# Tuning a minibinder against a CarD-like/TRCF domain

A binder at this site has to cover a greasy strip of helix while accommodating the acidic and lysine side chains around it. Nonpolar surface favors burial, whereas charged groups resist losing water unless they find a partner. The target is a CarD-like/TRCF RNAP-interacting domain-containing protein from the Patescibacteria group, and the binder is a 63-residue, three-helix miniprotein.

Target: MFKVGELLVRFGKILQVTEVKIDCLVLRPFFNSKSSHDLTYSIPNQNLKSGRLRRLVTKKQLELLFTNIFKKTSTAKEINVTESKVSLRSNDLADSLQLIKNLWVEKQTHAGFLPGGRLSLYQQALNQVSEEIAAVKGTLPDEAKLLVLTSLSKGQKLPTVVN

Starting binder: SKEERKKALREAWDIAKKLEDATDEKDQKRLLKELIKAMIKYAKIKGNKRVYEFASKEIESLQ

Predicted structure:
Amino acid sequence: MFKVGELLVRFGKILQVTEVKIDCLVLRPFFNSKSSHDLTYSIPNQNLKSGRLRRLVTKKQLELLFTNIFKKTSTAKEINVTESKVSLRSNDLADSLQLIKNLWVEKQTHAGFLPGGRLSLYQQALNQVSEEIAAVKGTLPDEAKLLVLTSLSKGQKLPTVVN
Amino acid sequence: SKEERKKALREAWDIAKKLEDATDEKDQKRLLKELIKAMIKYAKIKGNKRVYEFASKEIESLQ
């Protein structure tokens, strides 16, 4: 199913397959941090189908997601913290980007303010998508984060409530 | 240089933080242009083709 060298996504972390064993998949973080430099992960085969691992989105899929989510001028969706946490655990880029957009719009409506729980979710979602976007575009996560913020800011129009 | 690169990236991030907090349309447009220009400067110093191509395309659309 997966091959050595493939990049996989697990809850916003980009992992590279280093070995395919009979009963598990061995992976390492693709983007190094000081604390994760030598870490390896073994994921049993029975956990591969749970949706906890997936392949990267394609460049075309990423462009489409940015267009459909960030260029959309719809009214901000009501934010529910419990639903937002479920969205982050879905391991789905579209759900994470939508969450970022919703929270960014809320932040803009309140003069840059988000309550502490929602601010943490916004930052977590942003960090998670930044790794995958970096892997797809061939940049560093910090650079990808700047790209996301630029795209959010360029495409933002708050919908006007009409009678 | 390393120090030049770090400074350029920090400058881009400082603008991005201000942009996140901006609510006035004139401020948003000004800060967005400043951010894109800072990203071009950073990308030139680092030699990062992907960031440079993104930022160069975005600045053309704002001219």

No binding was measured; every structure and effect here is a computed prediction. Each round applies swaps to the parent, the best binder so far.

## Round 1: M39I and S61L

Binder Met39, in helix 2, rests on target Leu146 and Leu147, while Ser61, in helix 3, hydrogen-bonds to target Lys154. The two swaps are predicted to compromise affinity, and the parent stays. No reliable pose emerges. Branched isoleucine may fit less readily than flexible methionine, and leucine cannot keep the hydrogen bond.

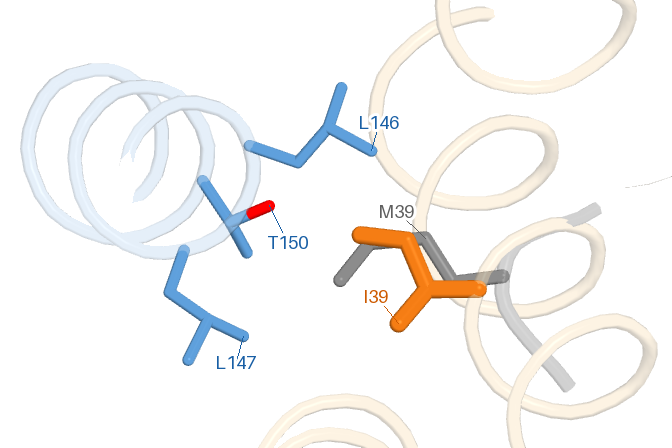
M39I beside target Leu146, Leu147 and Thr150, with the old side chain gray, the new one orange and target residues blue. Throughout, dashed lines are the polar contacts of just the one model drawn; the text follows the consensus of the predictions, so the two can differ.

## Round 2: E20W and L32K

Glu20, in helix 1, hydrogen-bonds to target Gln108 and Tyr122 and touches Leu149. Leu32, in helix 2, lies against target Thr150, Ser153 and Lys154. These swaps likely make a looser binder and are dropped. The placement is uncertain, but tryptophan adds considerable bulk, and Lys32 would bring positive charge near target Lys154.

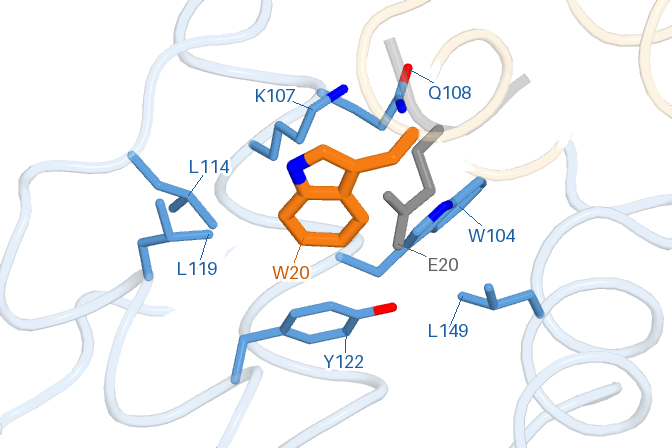
E20W with target Trp104, Gln108, Tyr122 and Leu149.

## Round 3: A16L and E58N

Consider A16L, in helix 1, where alanine grazes target Leu146 and Leu149, together with E58N, in helix 3, where glutamate forms a salt bridge with target Lys154. Modelled binding improves greatly, and this becomes the parent.

Leu16 packs against target Leu149, plausibly filling space that alanine left empty, and Asn58 hydrogen-bonds to Lys154. Binder Ala22 and Gln28 now reach target Lys157. Binder Glu20 trades target Tyr122 and Leu149 for Trp104, and binder Asp21 loses its salt bridge to target Lys107. With so much shifting, neither swap can take sole credit.

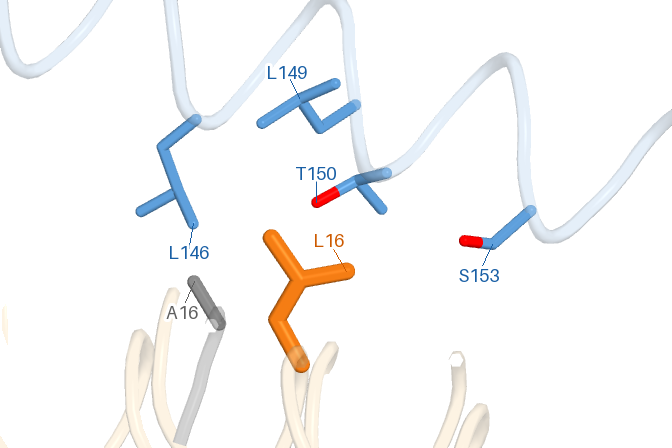
A16L among target Leu146, Leu149, Thr150 and Ser153.

## Round 4: L9F and N48Q

Leu9, in helix 1, brushes target Leu146. Asn48, in the loop between helices 2 and 3, hydrogen-bonds to target Glu143. This variant should bind far less avidly than the parent and is set aside. Both side chains grow, but without a dependable pose the cause is unclear.

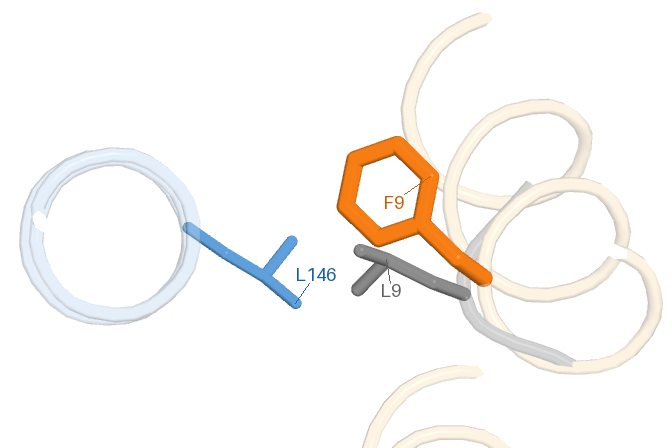
L9F next to target Leu146.

## Round 5: Q28R and K57R

Gln28, in helix 2, leans on target Lys157, and Lys57, in helix 3, hardly reaches target Glu63. Predicted affinity is diminished, so the parent stands. Arg28 moves onto target Leu158, and Arg57 finds no lasting partner. The binder's hydrogen bonds to target Trp104 and Lys157 disappear, which may outweigh a new salt bridge from binder Glu20 to target Lys107.

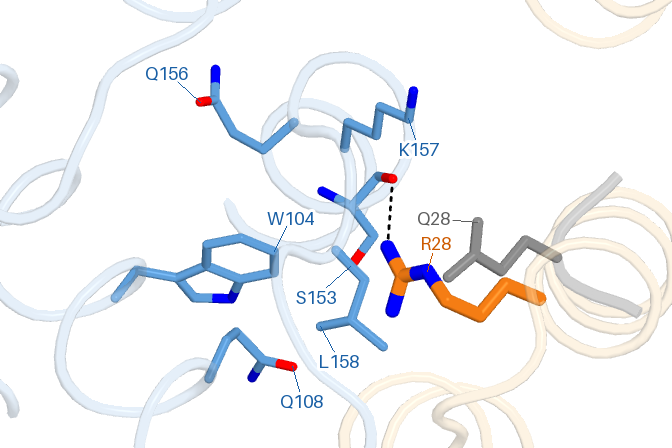
Q28R near target Trp104, Lys157 and Leu158.

## Round 6: Q28K, N48Q and S56K

Gln28 touches target Lys157, Asn48 bonds to target Glu143, and Ser56, in helix 3, has no regular partner. The swaps severely compromise predicted affinity and are discarded. No trustworthy complex forms, though repulsion between Lys28 and target Lys157 is one possible cause.

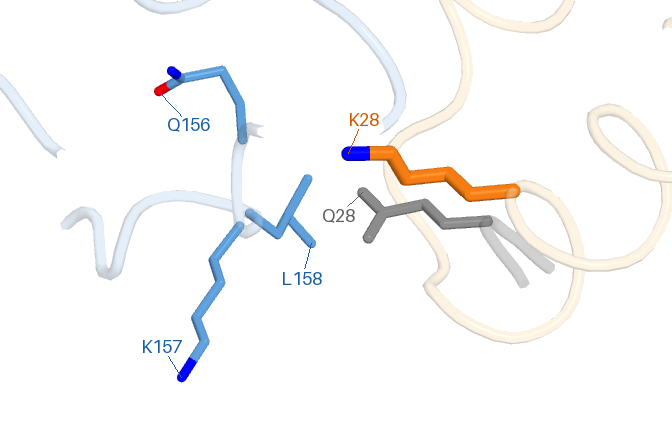
Q28K with target Gln156, Lys157 and Leu158.

## Round 7: A12P, L16Q and K57R

In helix 1, Ala12 skims target Leu146 and Leu16 packs on target Leu149; Lys57 lies just within reach of target Glu63. The trio likely makes a much looser binder, and the parent is kept. The pose is unresolved. Proline tends to break helices, and glutamine puts a polar amide into a greasy contact.

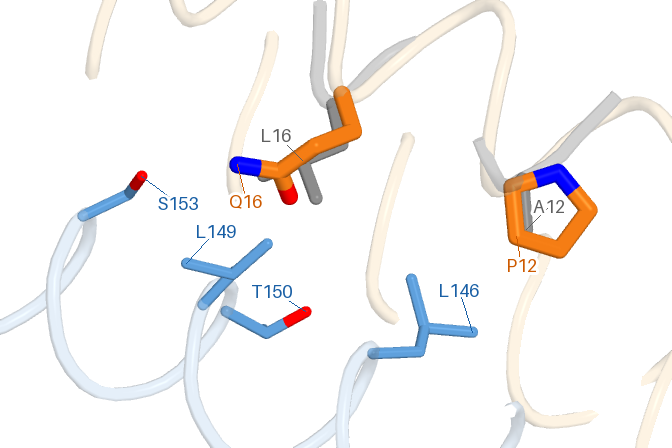
A12P and L16Q facing target Leu146, Leu149, Thr150 and Ser153.

## Round 8: L16Q and A22L

Take L16Q again, at the contact with target Leu149, now with A22L, in the loop whose backbone bonds to target Lys157. Modelled binding worsens sharply, with no convincing pose, and neither swap is kept. Gln16 is the shared suspect in this round and the previous one, although it is never tested alone.

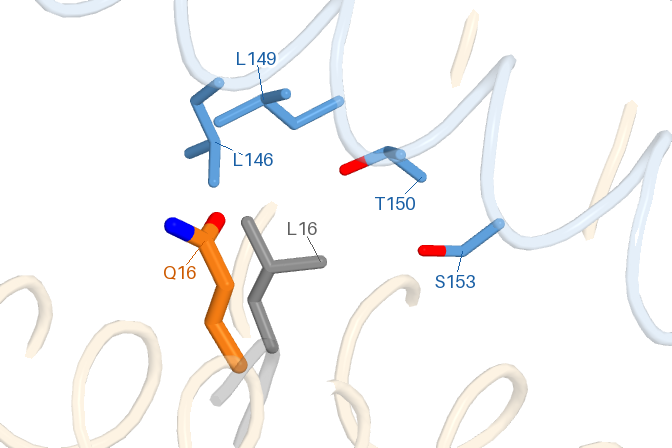
L16Q opposite target Leu146 and Leu149.

## Round 9: L9F and S61E

Leu9 only grazes target Leu146, and Ser61 hydrogen-bonds to target Lys154. This variant should bind more avidly, and it becomes the parent.

Phe9 spreads over target Asp142, Glu143 and Leu146, while Glu61 forms a salt bridge with Lys154. Binder Gln28 also reaches target Leu158, and Glu20 releases target Trp104. Wider packing and charge pairing could both help. Evidently Phe9 by itself does not explain round 4.

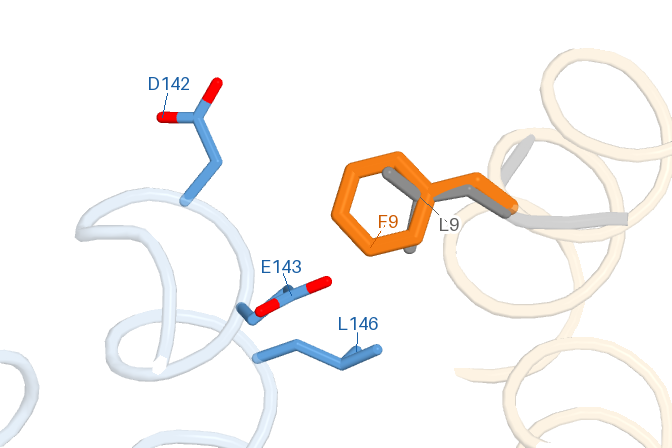
L9F against target Asp142, Glu143 and Leu146.

## Round 10: E20D and F54H

The backbone of Glu20 now bonds to target Lys157, and Phe54, in helix 3, covers target Leu147 and Thr150. Computed affinity is greatly diminished, and the parent remains. There is no firm pose to inspect, but histidine offers a more polar cover, and aspartate supports a helix less well than glutamate.

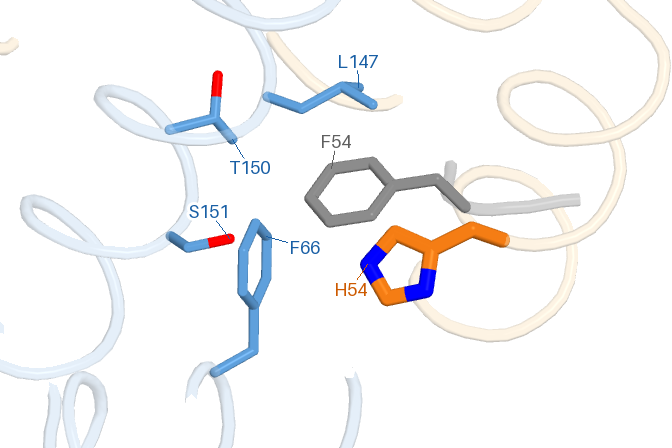
F54H near target Phe66, Leu147, Thr150 and Ser151.

## Round 11: F9L and N48S

Phe9 packs on target Asp142, Glu143 and Leu146, and Asn48 bonds to Glu143. The swaps are predicted to leave affinity about the same, so the parent is retained. Leu9 barely meets Leu146 and Ser48 has no steady partner, while binder Lys46 gains target Leu140. The lost contacts seem dispensable here, hinting that Glu61 mattered in round 9.

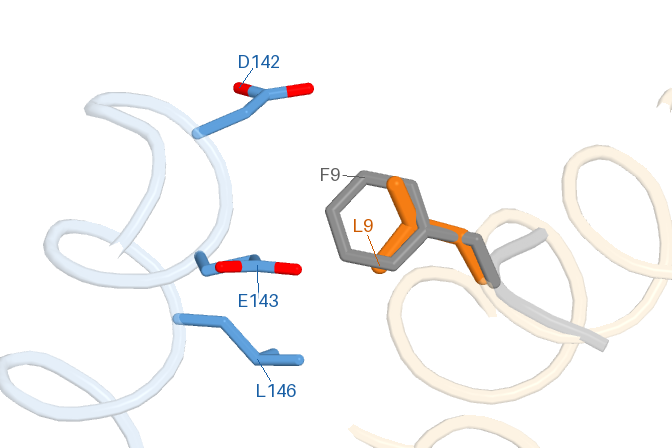
F9L beside target Asp142, Glu143 and Leu146.

## Round 12: L35Y, N58S and E61K

Leu35, in helix 2, sits on target Thr150, while Asn58 and Glu61 both engage target Lys154. These swaps likely loosen binding drastically and are rejected. The complex cannot be placed reliably. Tyrosine may crowd Thr150, and Lys61 would turn an attraction into a repulsion.

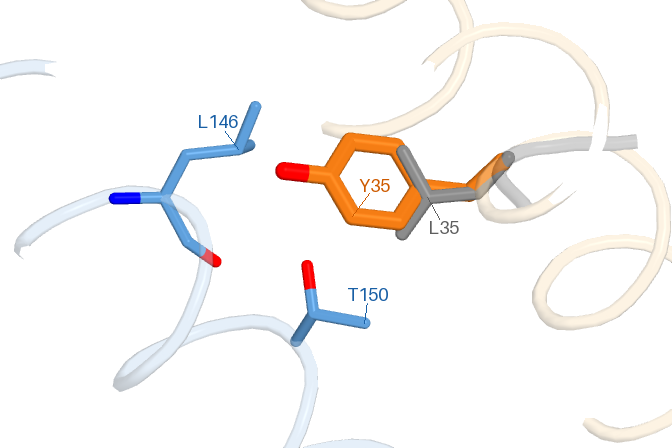
L35Y with target Leu146 and Thr150.

## Round 13: D27E, I36L and N48Q

Consider two helix 2 swaps, at Asp27, which has no steady target contact, and Ile36, which brushes target Thr150, plus one at Asn48, the partner of target Glu143. Modelled binding improves, and all three enter the parent.

Glu27 and Leu36 behave much like their predecessors, and binder Arg50 stops packing on target Lys137. The longer Gln48 keeps Glu143 and also bonds to the backbone of target Gly138. That reach is a plausible benefit, but it is not isolated, and the same swap appeared in the poorer variants of rounds 4 and 6.

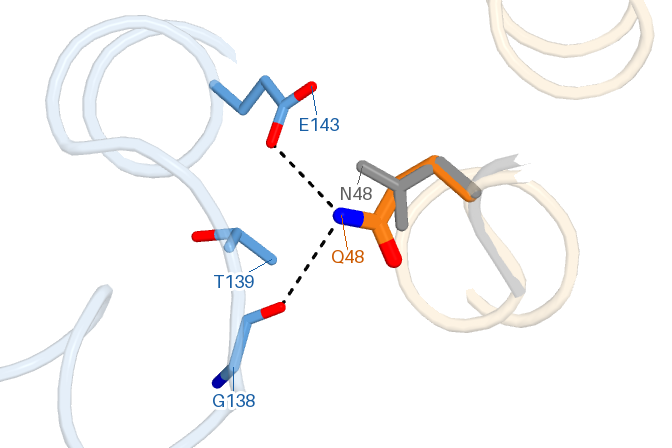
N48Q with target Gly138, Thr139 and Glu143.

## Round 14: F9L, L16A and Q48S

Phe9 covers target Asp142, Glu143 and Leu146, Leu16 meets target Leu149, and Gln48 links target Gly138 and Glu143. The variant should bind far less avidly and is not kept.

Leu9 and Ala16 only skim the target, and Ser48 loses both bonds. The pose shifts: binder residues 19, 20 and 22 release target Lys157, and Glu20 returns to target Tyr122 and Leu149. Since Leu9 and Ser48 were tolerated in round 11, on an earlier parent, losing Leu16 is the likeliest cause.

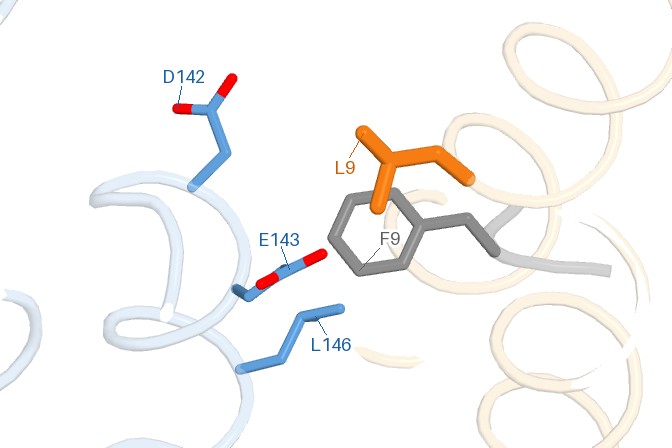
F9L facing target Asp142, Glu143 and Leu146.

## Round 15: L16R and F54M

Leu16 packs on target Leu149, and Phe54 on target Leu147 and Thr150. Predicted affinity falls steeply, leaving the parent in place. No credible pose results. Arginine would bring charge into a nonpolar contact, and methionine lacks the ring's broad face.

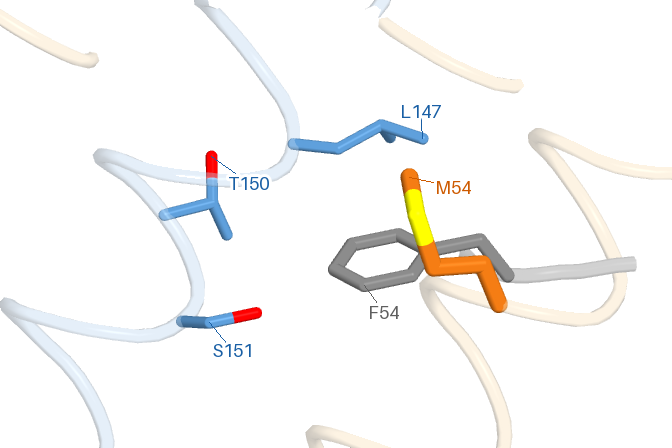
F54M near target Leu147, Thr150 and Ser151.

## Round 16: A22L and Q48N

The Ala22 backbone bonds to target Lys157, and Gln48 to target Gly138 and Glu143. The pair compromises predicted affinity and is dropped. Asn48 keeps only Glu143. The backbones of binder Leu19 and Leu22 switch to target Gln108, and Glu20 leaves target Lys157 for Lys107. Either the shorter amide or the rearranged loop could be responsible.

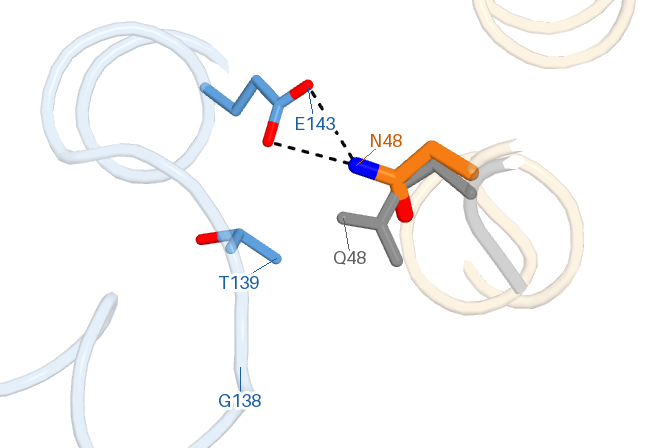
Q48N with target Gly138, Thr139 and Glu143.

## Round 17: A22Y and Y42K

Ala22 holds target Lys157 through its backbone, and Tyr42, in helix 2, both packs on and hydrogen-bonds to target Glu143. The swaps likely make a far looser binder, so the parent continues. The docking is uncertain. Lysine complements glutamate in charge but may not replace the ring's packing, and Tyr22 may strain the loop.

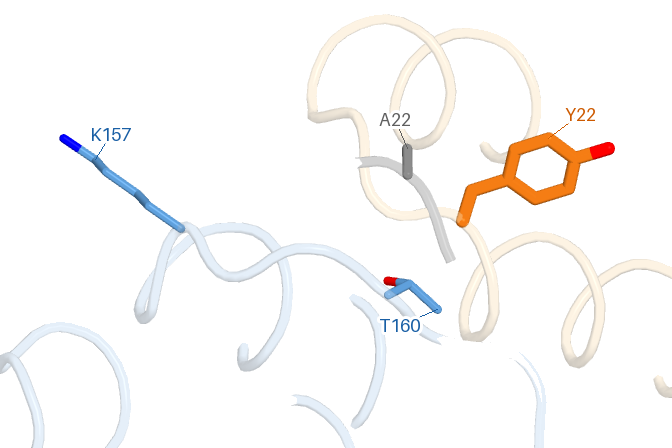
A22Y beside target Lys157 and Thr160.

## Round 18: E20K and F54E

Now take E20K, where the backbone bonds to target Lys157, with F54E, over target Leu147 and Thr150. Modelled binding worsens greatly, without a dependable pose, and both are discarded. Lys20 would approach target lysines, and burying Glu54 against leucine would probably be costly.

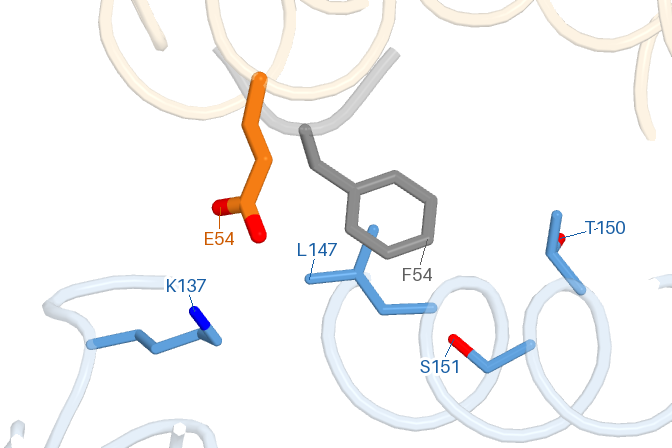
F54E among target Lys137, Leu147, Thr150 and Ser151.

## Round 19: L16S and Q28Y

Leu16 rests on target Leu149, and Gln28 on target Lys157. This variant should bind much less avidly, and the parent holds. Its placement is unreliable, but small, polar serine presumably leaves Leu149 uncovered, and tyrosine may crowd Lys157.

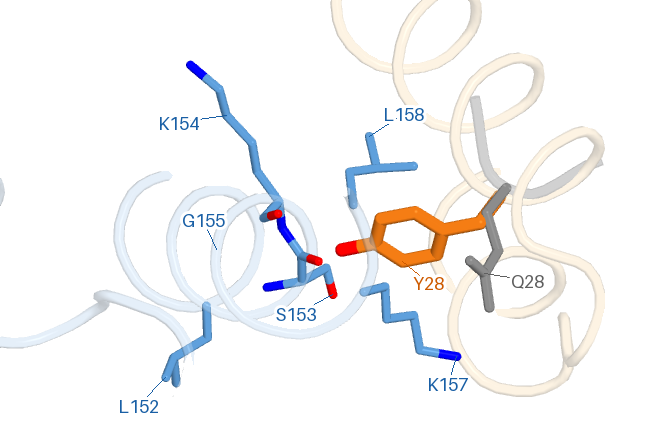
Q28Y near target Ser153, Lys157 and Leu158.

## What this target wants

The best design is the round 13 variant, carrying L9F, A16L, D27E, I36L, N48Q, E58N and S61E. Its modelled interface is confident, and it is predicted to bind far better than the start.

Final binder: SKEERKKAFREAWDILKKLEDATDEKEQKRLLKELLKAMIKYAKIKGQKRVYEFASKNIEELQ

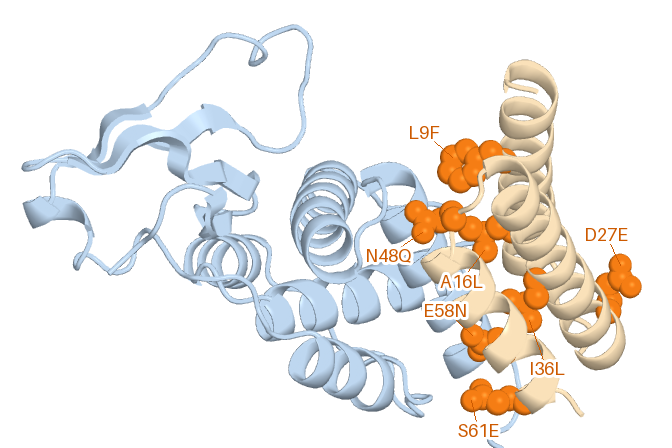
The final complex, with the target pale blue, the binder pale orange and the changed side chains as orange spheres.

The predictions favor a nonpolar center. Binder Leu16 on target Leu149 has the best support, and Phe54 covers target Leu147 and Thr150. Every variant that replaces either fares much worse, though always alongside other swaps. Binder Trp13, Leu32, Leu35 and Met39 complete the surface, while position 9 accepts phenylalanine or leucine.

At the edges, the predictions favor matched polar partners: binder Tyr42, Lys46 and Gln48 around target Glu143, and Asn58 and Glu61 at target Lys154. Binder residues 19, 20 and 22 hold target Lys157 through backbone bonds, with Gln28 alongside and a small alanine at 22.

They disfavor small or polar residues at 16, loss of the phenyl ring at 54, bulk at 22, proline in helix 1, and positive charge facing the target's lysines. Context matters too: Phe9 and Gln48 fare badly when first tried together, yet both belong to the best design.